# A nanobody against a DUF4288 protein, swap by swap

The target was a DUF4288 domain-containing protein from Gammaproteobacteria, or possibly one domain of it: MLGLVKGNDQTIGFVYYCLLCGVINMDEVNRWAEKVIGENEVSDLPDYIFDLIDFKGEVTELRRLIGLFPSWECTKAQDRAVCGIAVKRGEKLSQDDVSFNEEQALEALKKHPEIEKLFRETFPFIDL

The starting nanobody was: QVQLQESGGGLVQAGGSLRLSCAASGNTSGFLASGWYRQAPGKEREFVASIYRLGRTNYADSVKGRFTISRDNAKNTVYLQMNSLKPEDTAVYYCAVDIIRLRSSDDETAYWGQGTQVTVSS

This is the structural model for those sequences.
């Protein structure tokens, strides 16, 4: 599992993005960390992965634990597709938060199957 | 480049209310998260409240039920409604945002405001 460290952080970046978008919750971050530990050699993993198993803090504490500012590169259409996953999971969208509605988010998800694939690969324990 | 401007601070009696605003300019791509933090003299900066991309909110235990974070996406503005203020709420209040960007992640919380003083007298 690559993408967990500075210079190559796309996996933790996607997890962080999904958390802050509300697509996943902290319990699901904890389970993701368990998955990562189960799939990889302990010596290949950064220390923070082991601390994430039971982490419940706020975002500032999370960034401090990770030791970097995780980022995931996306287009605006891909961002909308991630919001489409949140809608599939029951989230309601408000104009106070975003400029698009649930139908537009779901349509973006349909047009970007790579996003759904990435989500399912990252969180195979979540039933979409 | 994003610039954040806090406003709405001031002096208020205990039990009173204030509403803080944090207006963002420069980058309009949207916020992944927005939050309020505070720092009293001689103390470390502490978390107050946050609001995530799709509207989920988080609060420090010390402010739950008294403070409400909200956002107006069209105005790129985040608010903190502070009710039932106590002398212990006296601090400089800072807003901070994570923005939706293609790259660049050099900051702890992307961007911070300059702060606005809130003073609660008995």

The site combined helical target residues, including Y16, Y17, L20, C21, T60, R63 and D79, with loops carrying E58, F69, S71 to T75 and E91 to D97. The nanobody's CDR1 and CDR2 gathered around L20 and C21, CDR3 reached Y16, R63 and E73, and the framework touched E58, T60, D96 and D97.

All structures and outcomes here were computed, with each change judged from a predicted complex and nothing measured. Numbering runs sequentially along each chain, without an antibody scheme. Each design was compared with its parent, the best design up to that point.

## R53H and T109F

Swapping R53H in CDR2 and T109F in CDR3 lowered predicted affinity. H53 kept the backbone hydrogen bond to target L20, but had a hydrogen bond to target D79 where arginine had made a salt bridge. Position 109 only grazed target F69 either way. Histidine is shorter and usually neutral, so the lost charge pairing was the likelier cause.

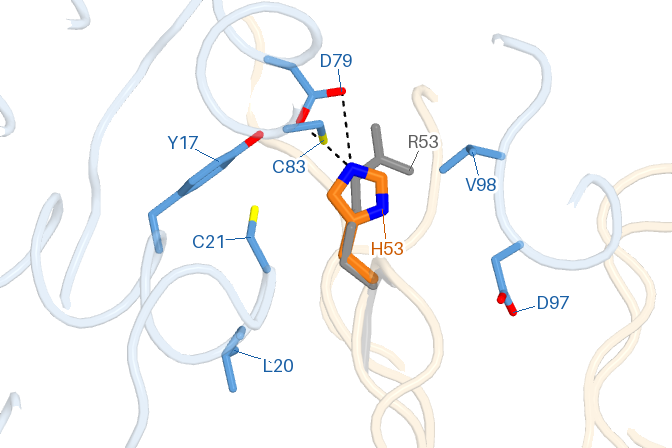
R53H near target L20, C21 and D79, with the old side chain gray, the new one orange and target residues blue. Only one of the repeated predictions is pictured each time, with dashes for its possible hydrogen bonds; only those that persist from model to model count as bonds in the text.

## D98I and A110L

The CDR3 swaps D98I and A110L were predicted to be harmless, though no improvement, and the parent stayed. Binder D98 had hydrogen-bonded to target Y16 and paired with R63. Isoleucine instead lay against Y16 and L20, while binder L110 reached R63. New nonpolar contact may have offset the lost polar bonds.

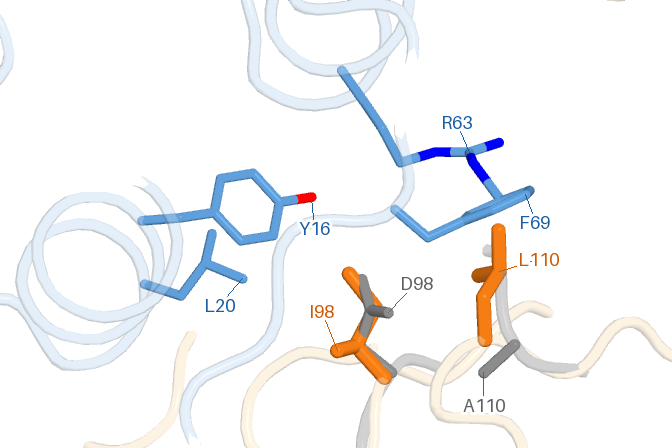
D98I and A110L with target Y16, L20, R63 and F69.

## L32F and R103K

With L32F in CDR1 and R103K in CDR3, predicted affinity was lower. F32 added target C21 to leucine's contacts with Y17 and L20, but K103 only brushed target E73, on which arginine had rested. Framework N73 also let go of target D96 and D97. The larger ring may have shifted the binder, though either swap could have been responsible.

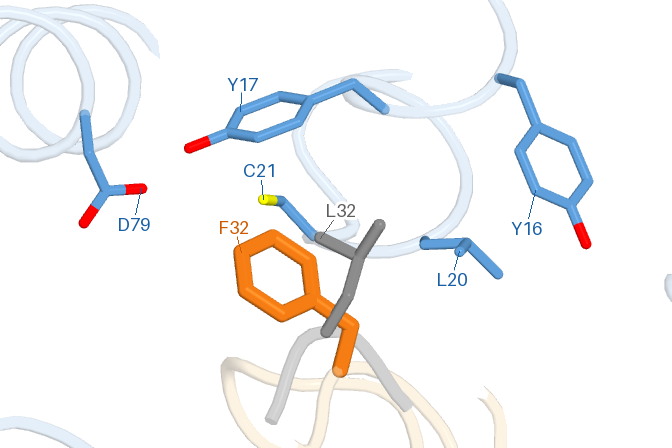
L32F beside target Y17, L20 and C21.

## R53G, L102T and A110V

Combining R53G with the CDR3 swaps L102T and A110V was predicted to be very harmful. No reliable pose emerged, so the new contacts could not be read. Binder L102 and A110 had scarcely met the target, which made R53 the main suspect: glycine cannot pair with target D79, and it makes a loop more flexible.

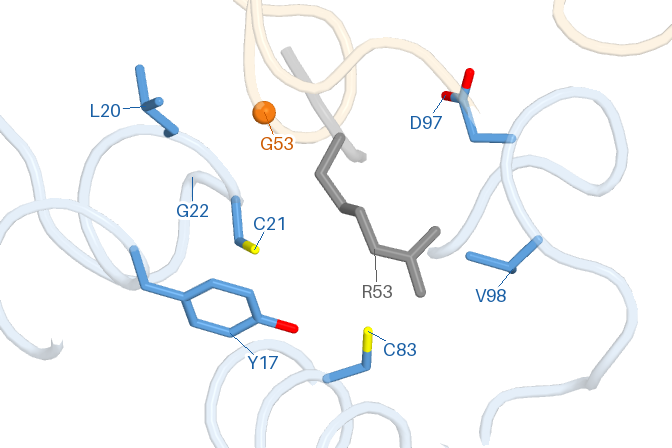
R53G in the region of target L20, C21 and G22.

## A33Y and L102Y

A33Y in CDR1 and L102Y in CDR3 raised predicted affinity, and this design became the parent. Y33 kept alanine's contact with target L20 and extended to V59. Leucine 102 had only skimmed target E73 and C74, whereas tyrosine lay along C74, T75 and K76 and hydrogen-bonded to D79. Both rings appeared to cover unused surface, though their contributions could not be separated.

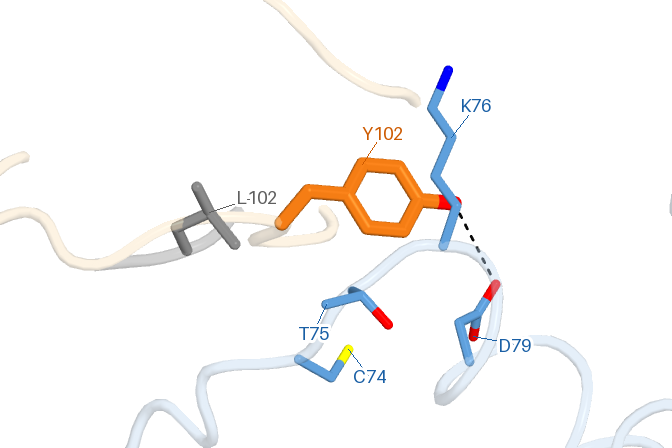
L102Y with target C74, T75, K76 and D79.

## Y52N, R101N and A110D

Predicted affinity was much lower after Y52N in CDR2 and R101N and A110D in CDR3. Binder Y52 had covered target L20 and V59, and the small, polar asparagine hardly reached the surface. Binder N101 kept a hydrogen bond to target S71 and added a backbone bond to C74, while binder D110 formed a salt bridge with target R63. These gains apparently could not replace the ring on the hydrophobic patch.

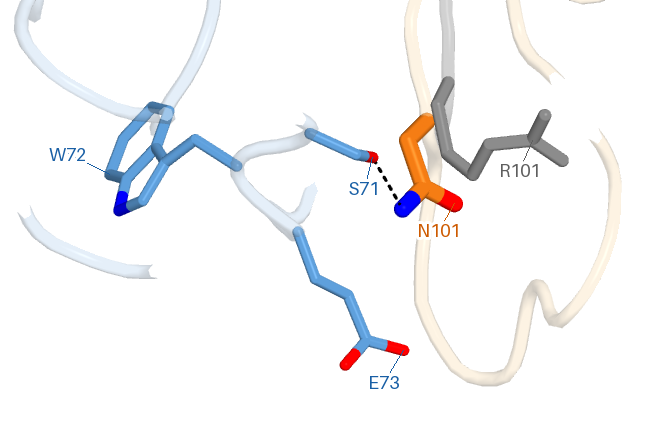
R101N beside target S71, W72 and E73.

## L32A and L54Q

L32A in CDR1 together with L54Q in CDR2 was predicted to be very harmful. A32 still touched target L20 but lost Y17. Q54 left target C83 and L93, hydrogen-bonding to the backbone of C21 instead. Both swaps removed nonpolar packing, for which new hydrogen bonds, here and elsewhere, seemed poor compensation.

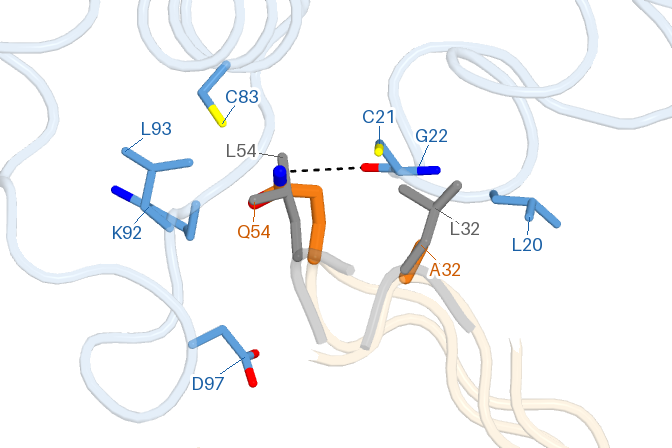
L54Q and L32A with target L20, C21, C83 and L93.

## L32Y, Y33F and L54R

The design carrying L32Y, Y33F and L54R had far lower predicted affinity. In CDR1, Y32 added target C21, while F33 kept V59 but lost L20. In CDR2, R54 gave up target C83 and L93 and formed a salt bridge with E91. A charged group probably suited this nonpolar recess poorly, although the CDR1 swaps may have shared the blame.

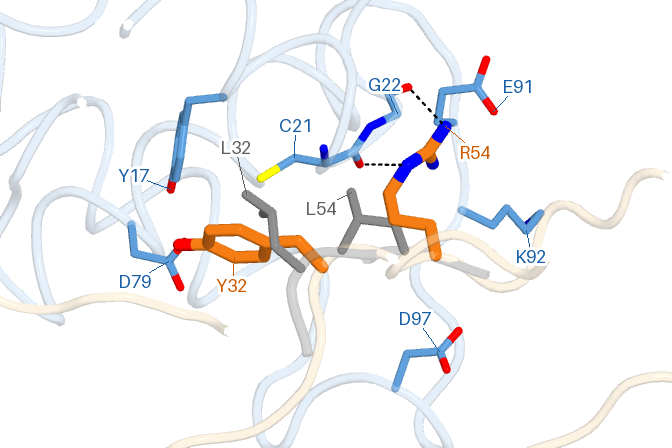
L54R and L32Y with target Y17, C21, G22 and E91.

## Y52F and R101K

Y52F and R101K left predicted affinity about the same, and neither was kept. Binder F52 retained target L20 and V59 and added L19, suggesting that the ring mattered more than its hydroxyl. Binder K101 traded a hydrogen bond to target S71 for a salt bridge with E73 and a backbone bond to C74, with no evident net benefit.

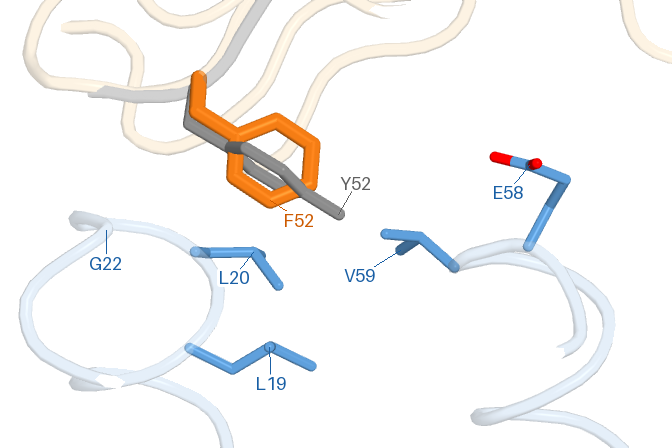
Y52F beside target L19, L20 and V59.

## R103V, S104G and T109Q

In CDR3, R103V, S104G and T109Q were together predicted to be helpful, and all were carried forward. Arginine 103 had been only loosely engaged in the parent, but valine settled on target E73 and C74 and made a backbone hydrogen bond with C74. Valine favors an extended backbone, which may have encouraged that pairing. G104 lost serine's faint touch on target E73, while Q109 found a hydrogen bond to target S71, so the credit could not be assigned to one swap.

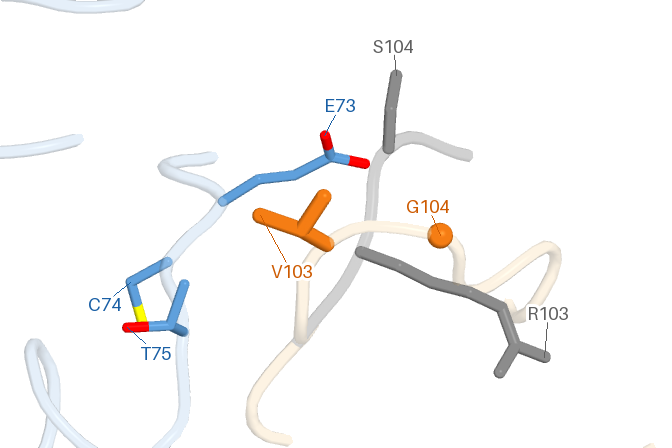
R103V and S104G along target E73, C74 and T75.

## R53M and L54H

Swapping R53M and L54H in CDR2 cut predicted affinity sharply. M53 still touched target C21 but lost both the salt bridge to D79 and the backbone bond to L20. H54 kept leucine's contacts with target C21 and L93 and added others. The contacts therefore pointed mainly to the missing arginine, though burying a polar histidine may also have carried a cost.

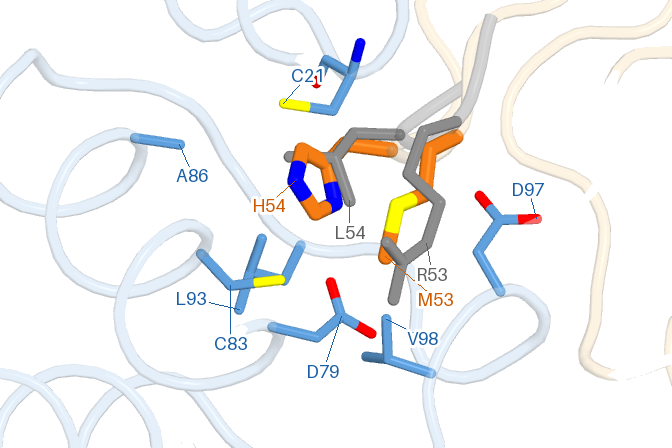
L54H and R53M with target C21, D79, C83 and L93.

## R56S and Y102F

R56S in CDR2 and Y102F in CDR3 were predicted to be harmless, with no gain to displace the parent. R56 had only grazed target G22 and E91 in that parent, and serine made no lasting contact. F102 covered target C74, T75 and K76 as tyrosine had, and also touched D79. Neither the arginine nor the hydroxyl appeared essential.

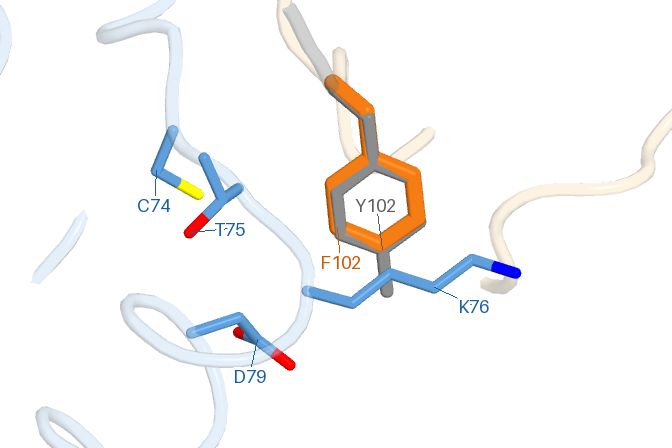
Y102F with target C74, T75, K76 and D79.

## Y102F and V103I

Pairing Y102F with V103I left predicted affinity essentially unchanged, and the parent was retained. Binder F102 again lay along target C74 to K76. Binder I103 reproduced valine's packing and backbone bond to target C74, consistent with either beta-branched side chain serving there.

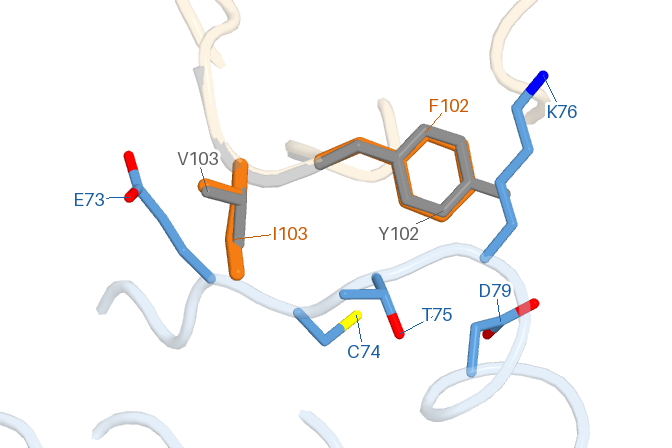
Y102F and V103I along target E73 to K76 and D79.

## I99T and A110F

Predicted affinity was higher with the CDR3 swaps I99T and A110F, which made the new parent. Position 99 had no persistent target contact before or after. Alanine 110 had touched target F69, whereas phenylalanine rested on T60 and R63, and binder Y102 regained a hydrogen bond to target D79. An aromatic face suits arginine's flat, charged end, making F110 the more plausible contributor, though T99 could have acted through loop shape.

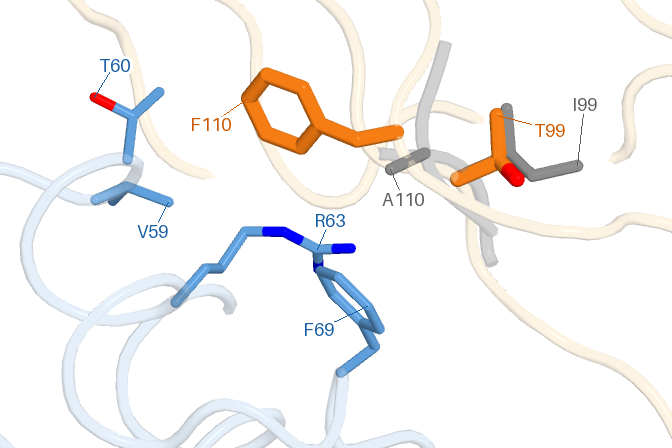
A110F and I99T with target V59, T60, R63 and F69.

## I51L, D98Y and V103I

I51L in CDR2 with D98Y and V103I in CDR3 was predicted to be harmful. Position 51 lost only a faint touch on target D97, and I103 kept valine's contacts. Binder Y98 lay on target Y16 and L20 but lacked aspartate's bonds to Y16 and R63, and binder Y52 lost hold of target L20. Because isoleucine at 98 had been tolerated in an earlier design, crowding by the ring may have mattered as well as the lost charge.

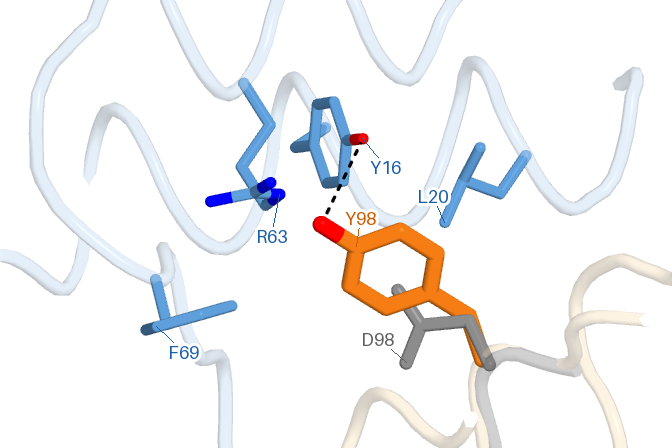
D98Y among target Y16, L20, R63 and F69.

## L32I and R53V

L32I and R53V gave much lower predicted affinity. Binder I32 touched the same target residues as leucine: Y17, L20 and C21. Binder V53, like methionine before it, kept target C21 but lost the D79 salt bridge and the L20 backbone bond, again implicating the removal of arginine.

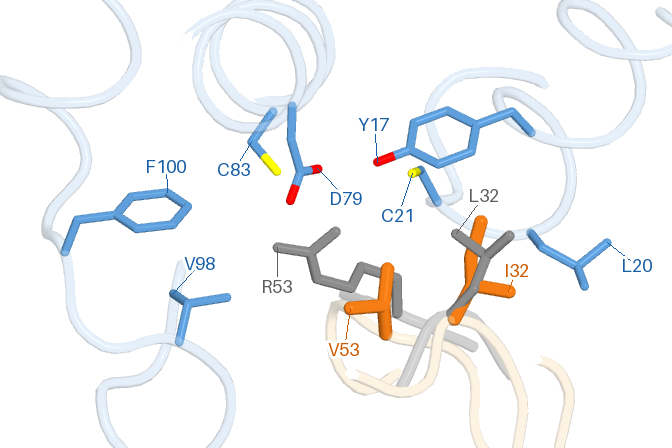
R53V and L32I with target Y17, L20, C21 and D79.

## I100D and V103F

The CDR3 swaps I100D and V103F were predicted to be harmful. Isoleucine 100 had rested on target Y17, and aspartate made no stable contact. F103 preserved the backbone bond to target C74 but lost valine's packing on E73 and C74. Either loss could explain the result, and an added negative charge may have been unwelcome on this acidic target.

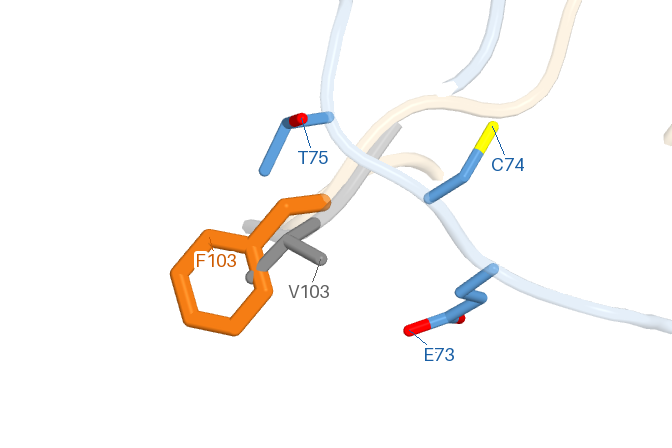
V103F beside target E73, C74 and T75.

## The final design

The best design carried A33Y, I99T, L102Y, R103V, S104G, T109Q and A110F. Its predicted affinity was far higher than that of the start, and its interface was modelled with confidence.

Its sequence was: QVQLQESGGGLVQAGGSLRLSCAASGNTSGFLYSGWYRQAPGKEREFVASIYRLGRTNYADSVKGRFTISRDNAKNTVYLQMNSLKPEDTAVYYCAVDTIRYVGSDDEQFYWGQGTQVTVSS

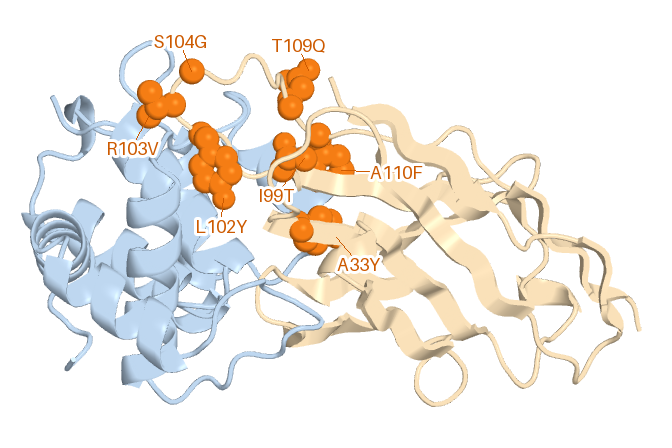
The final complex, with the target pale blue, the binder pale orange and side chains that differ from the start as orange spheres.

## What the target wants

Because swaps always came in groups, the preferences at individual positions are inferences. The predictions favored a hydrophobic cover over target Y17, L20, C21, V59 and L93, supplied by binder L32, Y33, L54, I100 and an aromatic ring at 52. Beside it they favored binder R53, paired with target D79 and bonded to the backbone of L20. Every design that replaced L32, R53 or L54 had lower predicted affinity.

In CDR3, the predictions favored tyrosine or phenylalanine at 102 against target C74 to K76, valine or isoleucine at 103 along E73 and C74, and phenylalanine at 110 on T60 and R63. Binder D98 suited target Y16 and R63 but was not indispensable, and the framework held target E58, T60, D96 and D97.

The changes to avoid, on these predictions, were removing R53, placing polar side chains in the hydrophobic cover, and adding bulky rings at binder 32, 98 or 103. New hydrogen bonds and salt bridges did not rescue designs that gave up the central nonpolar packing.